User: A lone cysteine sits in a loop at this site, followed closely by a serine, a valine and an arginine. The protein is a rhodanese domain-containing protein from flowering plants (Mesangiospermae), possibly just one domain of it.

Target sequence: MEQPTAQQPQYSTPSAPYKVSQNSSETEVSTVDVLAAKDLVVGLGSHYLDVRTTEEFEKGHADVEKAANIPYMFATPEGRVKNPKFLEQVSSLYRKEDHIVVGCQSGVRSLHAATDLLGAGFKDVKNMGGGYLAWVENGLATRKPEAATDEVAAEP

Starting minibinder, 66 residues: QIFDVPLAGLEVSPQFKRRFKAYLKEMYQVYGHPVDYAIFYYKGKRYYLKLIDGKWYIYKVEKLKQ

The two are predicted to dock like this:
Amino acid sequence: MEQPTAQQPQYSTPSAPYKVSQNSSETEVSTVDVLAAKDLVVGLGSHYLDVRTTEEFEKGHADVEKAANIPYMFATPEGRVKNPKFLEQVSSLYRKEDHIVVGCQSGVRSLHAATDLLGAGFKDVKNMGGGYLAWVENGLATRKPEAATDEVAAEP
Amino acid sequence: QIFDVPLAGLEVSPQFKRRFKAYLKEMYQVYGHPVDYAIFYYKGKRYYLKLIDGKWYIYKVEKLKQ
Repeated sequence: MEQPTAQQPQYSTPSAPYKVSQNSSETEVSTVDVLAAKDLVVGLGSHYLDVRTTEEFEKGHADVEKAANIPYMFATPEGRVKNPKFLEQVSSLYRKEDHIVVGCQSGVRSLHAATDLLGAGFKDVKNMGGGYLAWVENGLATRKPEAATDEVAAEP
Repeated sequence: QIFDVPLAGLEVSPQFKRRFKAYLKEMYQVYGHPVDYAIFYYKGKRYYLKLIDGKWYIYKVEKLKQ
């Protein structure tokens, strides 16, 4: 993501164009407002795919009946690295014809995840703009599954 | 820090600034380097920003679909 007018620190060589990647992702993926995304996943039966890390998801997530969590990236001590099985894992849960809204924390990971899914032949993939932060800011329903996980012995 | 770059010529809420900084940090995590162009989603709008001479400028705003 190199820009000739930018005066920011660089971690890589100048051969990594920054502006082109951002523009390509935005022009190929439909990003919808968080309230429109809620209508799709709550009201119209679209799947919600949370591409945050498992750790982020377990701290709280959108309360959506047709929800799954498949991380697009993993957190490591050296930073984040892409999940190499992302497309395989999504394909095991959804068909190409399914209607999918993808969300992450701020809408960045999900934009790239949606781009990858469209490139893999998924027909209807939308990015939830503003991500989980926008979901929470708008007072939409959330779940925190920590207690439910700890109650396994009480269920059966 | 590389994420504390000011928004020039524009008064935005402290919440907007916090959300934009969080967005820039996520951009950095995805791309592996700092960015000088951003498309930022906040309160139903899409903001287009450029980094010019060490300051972020909003140059376009669109309403997102409800």

How do the two meet?

Reply: All structures and outcomes here are computed predictions, and none is a measurement. The binder's first helix lies along the target's Ser106, Val108 and Arg109, just past Cys104, and reaches Leu133 and Glu137 at one end and Arg80 and His112 at the other. The binder's first strand and nearby loops meet the target's Tyr18, Thr31, Asp33 and Gly129. Each round is compared with the parent sequence, the best design up to that point.

User: What happens with the replacements E11K and K65S?

Reply: The design is more likely to bind, by the model, and both are carried forward. The binder's loop position 11 has no lasting target contact with either residue, and position 65 only grazes the target's Asp33 before and after. The pose moves, but the contacts don't explain the gain.

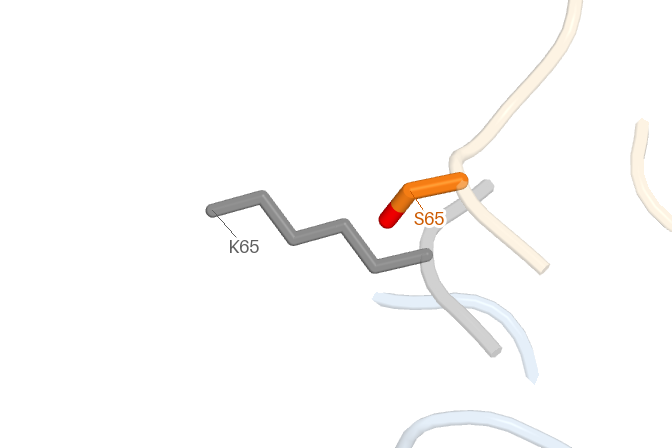
Close-up of K65S with the old side chain gray and the new one orange; target residues, blue in these close-ups, are too distant to appear here. Each close-up shows one of several predicted models, with close polar atoms joined by dashes; the description keeps to bonds found in a majority of the models.

User: And Y23D, H33Q, Y41H and G44N together?

Reply: Binding becomes much less likely, and the model finds no reliable placement. In the parent sequence, helix residue Tyr23 rests on the target's Ser106 and Val108, strand residue Tyr41 covers its Thr31 and Gly129, and Gly44 makes a backbone hydrogen bond to its Asp33. The binder's His33 has no regular partner. A charge beside the valine or a stiffer loop could be costly, but the four effects cannot be separated.

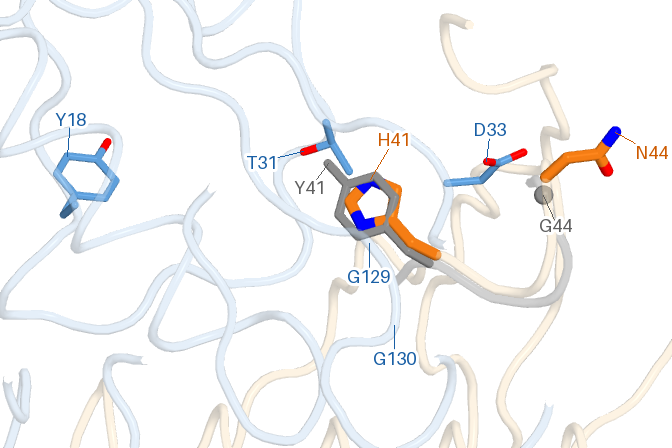
Y41H and G44N with the target's Tyr18, Thr31, Asp33, Gly129 and Gly130.

User: What about Q15K with A22G?

Reply: The model rates this pair less likely to bind. Gln15, in the binder's helix, lies against the target's Glu137, which lysine only brushes despite its opposite charge. Position 22 loses its faint contact with the target's Ser106 and Leu133, and the binder's Gly44 loses its hydrogen bond as the pose shifts. Glycine may loosen the helix, though either replacement could be responsible.

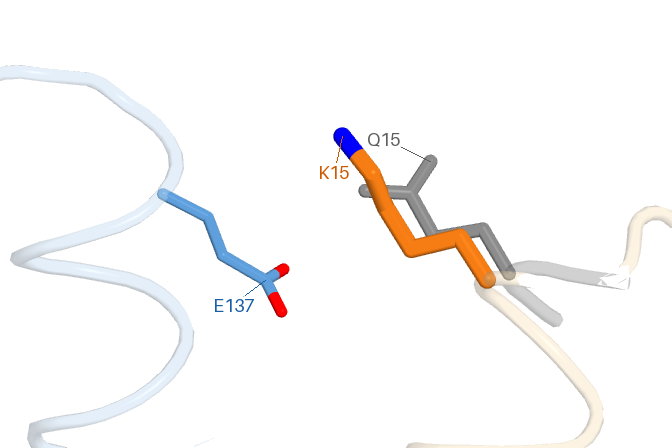
Q15K beside the target's Glu137.

User: How do E26R, K50R, E62D and L64I fare?

Reply: They leave the design far less likely to bind, by the model, with no dependable pose. The binder's Glu26 hydrogen-bonds to the side chain and backbone of the target's Ser106 and forms a salt bridge with its Arg109, so an arginine here would face a like charge. That is a plausible cause, but it isn't isolated. The binder's Leu64 also touches the target, at Asp33, while strand positions 50 and 62 do not.

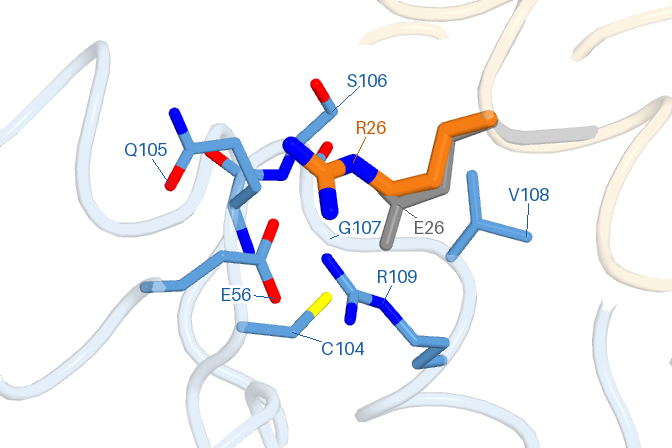
E26R laid onto the earlier pose, near the target's Glu56 and Cys104 through Arg109.

User: Suppose the replacements are Q15D, E26D, M27A and Q29A?

Reply: Predicted binding is much less likely, and no placement is convincing. All four change contacting residues of the binder's helix. Asp15 would put an acid near the target's Glu137, Asp26 has less reach toward its Arg109, and the alanines remove side chains that lie on its Val108 and Arg80. Any or all may contribute.

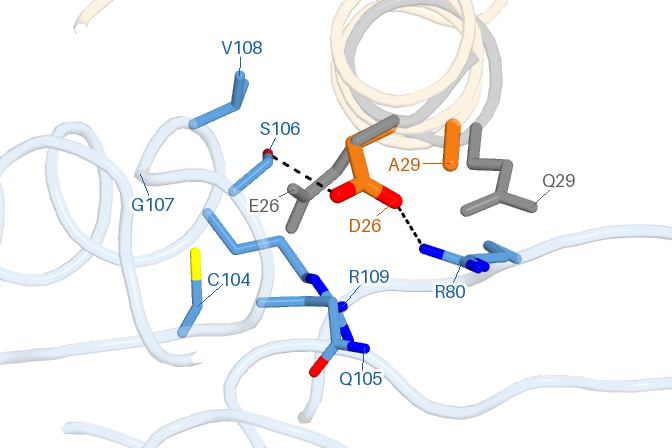
E26D and Q29A with the target's Arg80 and Cys104 through Arg109.

User: What does Q29E do alone?

Reply: It makes the design more likely to bind, by the model, and joins the parent sequence. Glutamine and glutamate at this helix position both lie against the target's Arg80. Adding negative charge beside an arginine probably helps, although no salt bridge appears in this round. The pose adjusts, and the binder's Val30 leaves the target's Met73.

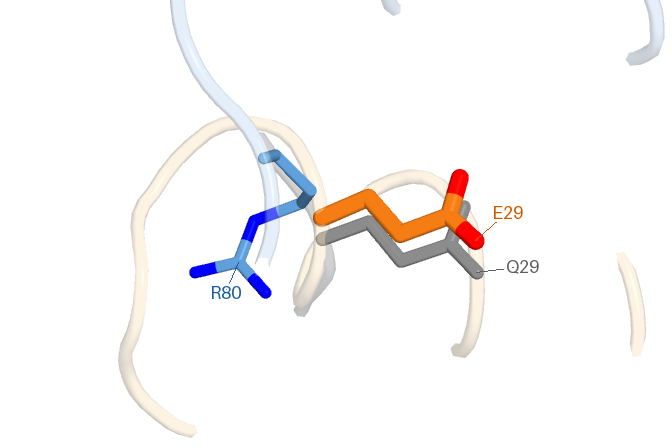
Q29E next to the target's Arg80.

User: And Y41K?

Reply: By the model, this one is less likely to bind. The binder's tyrosine covers the target's Thr31 and Gly129, whereas lysine leaves them and only skims the target's Gln22. The binder's Gly44 and Leu64 also lose the target's Asp33, and its Tyr23 loses Ser106. A flat ring seems to suit this patch better than a flexible, charged chain.

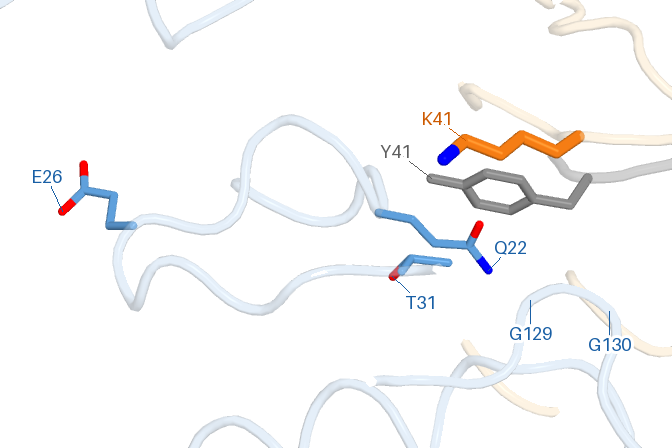
Y41K with the target's Gln22, Glu26, Thr31, Gly129 and Gly130.

User: What comes of E26I?

Reply: The model considers binding far less likely and cannot place the binder with confidence. The binder's glutamate accepts hydrogen bonds from the target's Ser106 side chain and the backbone of Ser106 and Arg109, and pairs with Arg109's charge. An isoleucine side chain can do none of this, which suggests that the spot needs polar partners beyond simple packing.

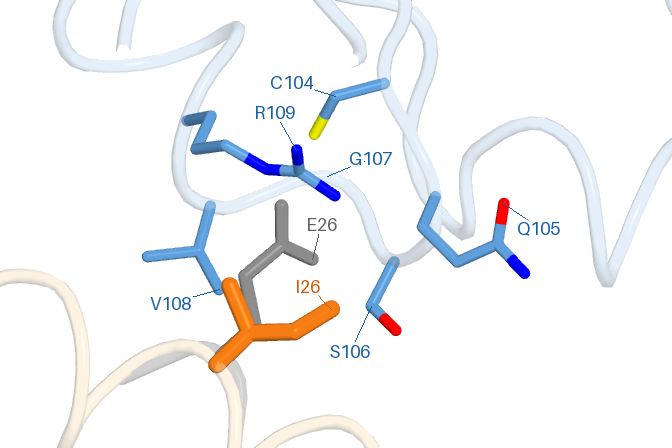
E26I laid onto the earlier pose, facing the target's Cys104 through Arg109.

User: How about E29P?

Reply: This design is much less likely to bind, by the model, and has no trustworthy pose. Proline removes the acid lying against the target's Arg80 and lacks the backbone NH that a helix uses. Since neutral glutamine works here in earlier designs, distortion of the binder's helix is the likelier explanation.

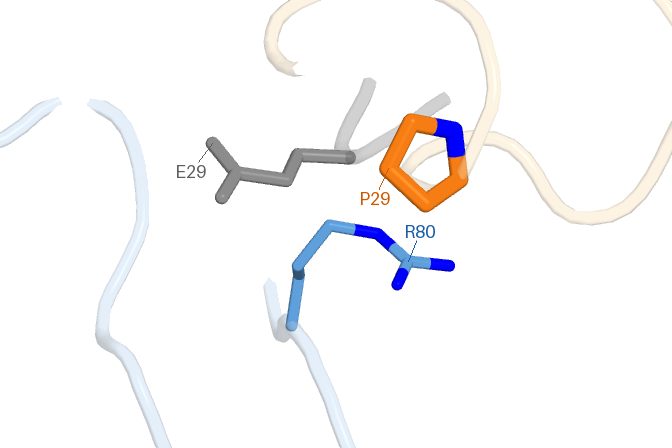
E29P laid onto the earlier pose, beside the target's Arg80.

User: What is the effect of R19Y?

Reply: The predicted chance of binding falls. Arg19, on the binder's helix, lies across the target's Leu133 and Ala134 and forms a salt bridge with Glu137. Tyrosine touches Leu133 and Glu137 but cannot pair charges, which probably accounts for the decline. A new contact between the binder's Ile39 and the target's Tyr18 doesn't make up for it.

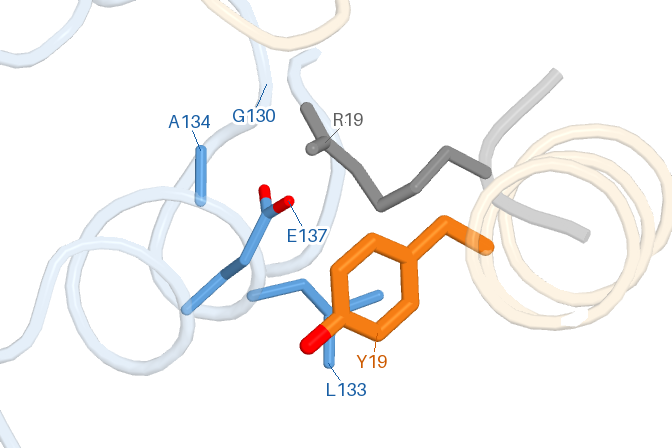
R19Y with the target's Gly130, Leu133, Ala134 and Glu137.

User: And Y23H?

Reply: The model finds it more likely to bind, so the parent sequence takes the histidine. The smaller ring stays on the target's Val108 but gives up Ser106. As the pose shifts, the binder's Val30 regains the target's Met73, its Tyr37 packs against the target's Tyr18, and its Leu64 reaches the target's Thr31. Less bulk here may let the rest of the binder settle more closely.

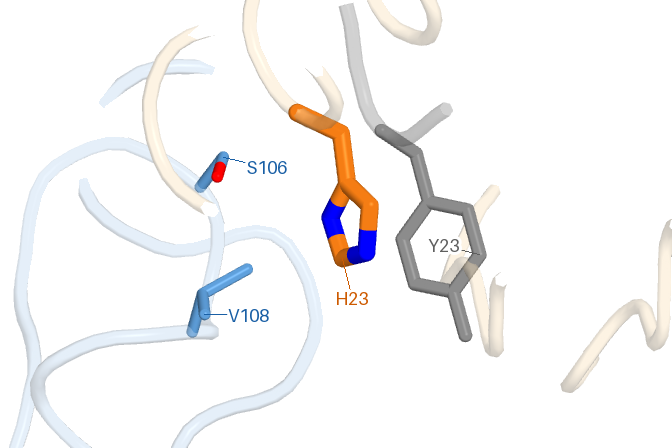
Y23H beside the target's Ser106 and Val108.

User: What about L10V?

Reply: It is about as likely to bind as the parent sequence, by the model, and is not kept. Neither side chain at this binder loop position stays in touch with the target, so trimming it appears to matter little.

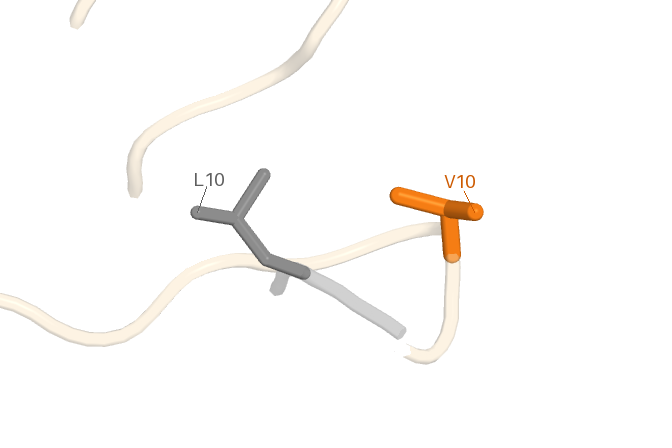
L10V with the old binder laid onto the new pose and no target residue near enough to draw.

User: How does Y41F compare?

Reply: The modelled likelihood of binding is essentially unchanged, and tyrosine stays. Phenylalanine covers the same target residues, Thr31 and Gly129. Taken with the lysine result, this suggests that the ring matters and its hydroxyl is dispensable.

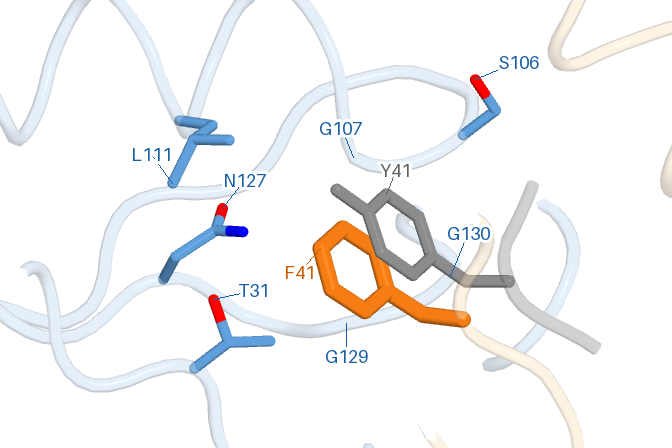
Y41F among the target's Thr31, Ser106, Gly107, Leu111, Asn127, Gly129 and Gly130.

User: What does E26D do by itself?

Reply: The binder becomes less likely to bind, by the model. Aspartate keeps the hydrogen bonds to the target's Ser106 and the salt bridge with Arg109, but loses Arg109's backbone hydrogen bond and the packing against it. The binder's Tyr37 and Leu64 also slip off the target's Tyr18 and Thr31. The charge seems to preserve much of the interaction, while glutamate's extra carbon gives a better reach.

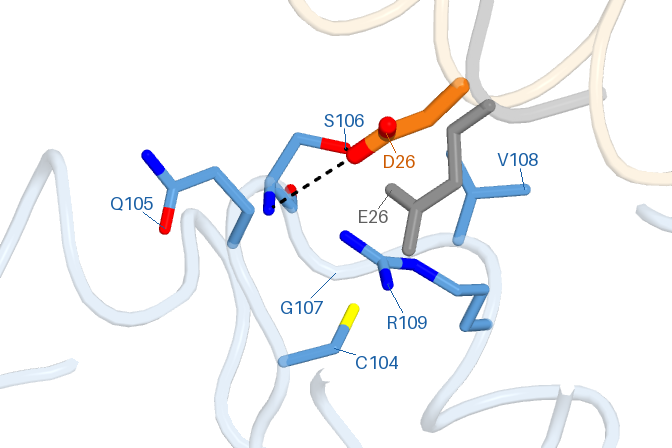
E26D facing the target's Cys104 through Arg109.

User: And E26P?

Reply: Binding is far less likely in the model, which settles on no reliable pose. Proline takes away the carboxylate that engages the target's Ser106 and Arg109, and may also kink the binder's helix. Isoleucine's similar result suggests that losing the acid could be enough.

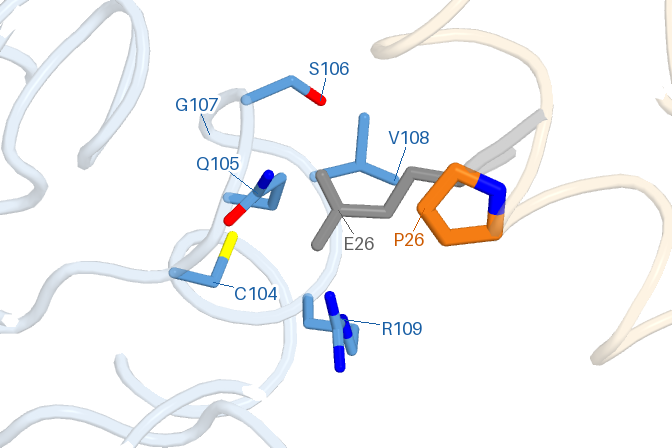
E26P laid onto the earlier pose, with the target's Cys104 through Arg109.

User: What happens with K25E and K45E?

Reply: The model sees the design as roughly equally likely to bind, and the parent sequence stands. These binder positions, one in the helix and one in the second strand, have no lasting target contacts with either charge. The binder's Leu64 leaves the target's Thr31 at no evident cost.

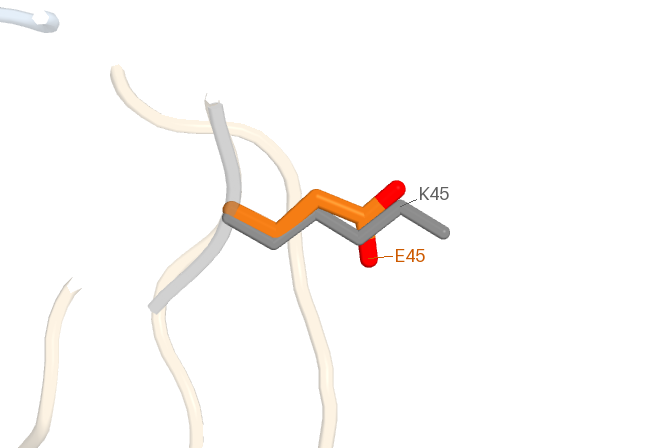
K45E with the old binder laid onto the new pose and no target residue close by.

User: What about K11R?

Reply: Predicted binding is neither clearly more nor less likely, so lysine remains. Both residues are positive, and neither engages the target from this binder loop. The binder's Tyr37 and Leu64 lose the target's Tyr18 and Thr31, suggesting that those contacts are expendable.

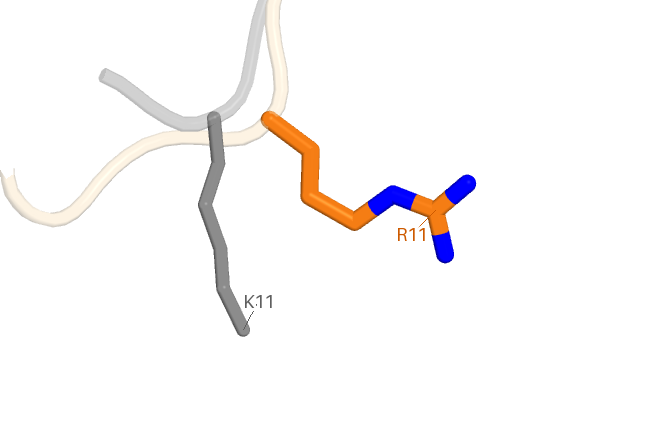
K11R with the old binder laid onto the new pose and no target residue within drawing range.

User: How do V12H, Q15T, Y37W and I39V do together?

Reply: This combination is more likely to bind, by the model, and all four are kept. Binder positions 12 and 39 make no regular target contact before or after. Thr15 only grazes the target's Glu137, and Trp37 gives up the tyrosine's packing and hydrogen bond with the target's Tyr18. In the shifted pose, however, the binder's His23 hydrogen-bonds to the target's Ser106 and its Tyr31 meets Val108. The benefit may be indirect, and no single replacement can be credited.

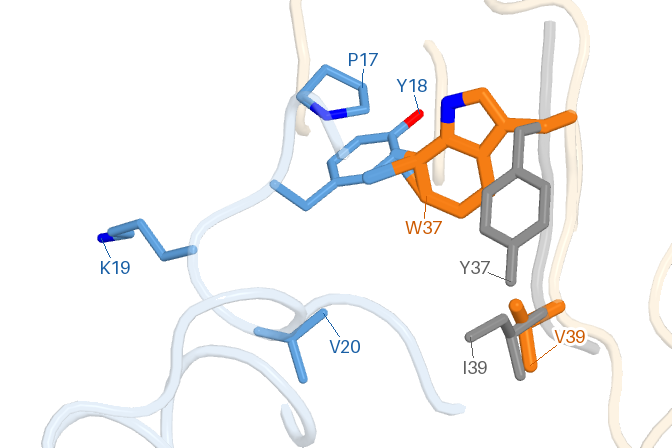
Y37W and I39V near the target's Pro17, Tyr18, Lys19 and Val20.

User: Which design comes out best overall?

Reply: The one carrying E11K, V12H, Q15T, Y23H, Q29E, Y37W, I39V and K65S. By the model, it is far more likely to bind than the starting design, and its interface is predicted with confidence.

Its sequence: QIFDVPLAGLKHSPTFKRRFKAHLKEMYEVYGHPVDWAVFYYKGKRYYLKLIDGKWYIYKVEKLSQ

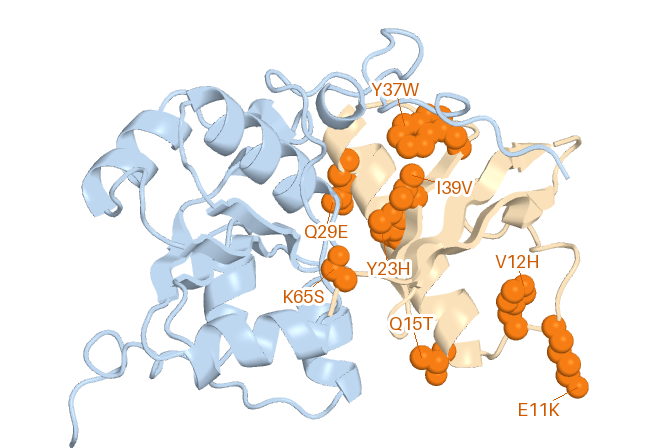
The whole final complex, with the target pale blue, the binder pale orange and side chains that differ from the start as orange spheres.

User: What does this target want from a binder?

Reply: The predictions favor a helix that presents glutamate at position 26 to the target's Ser106 and Arg109. On either side, they favor the binder's Arg19 opposite the target's Glu137 and its Glu29 opposite Arg80, both forming salt bridges in the final design. Histidine is preferred over tyrosine at binder position 23, where it ends up covering the target's Val108 and hydrogen-bonding to Ser106.

The binder's Met27, Val30 and Tyr31 complete the cover over Val108, with Tyr31 also hydrogen-bonding to the target's His112, though none of the three is tested alone. Beyond the helix, the model prefers an aromatic ring at binder position 41 against the target's Thr31 and Gly129, while the binder's Gly44, Leu64 and Ser65 meet the target's Asp33.

The predictions argue against shortening or removing the acid at binder position 26, putting proline in the contacting helix, trading Arg19 for tyrosine, or replacing the ring at 41 with lysine.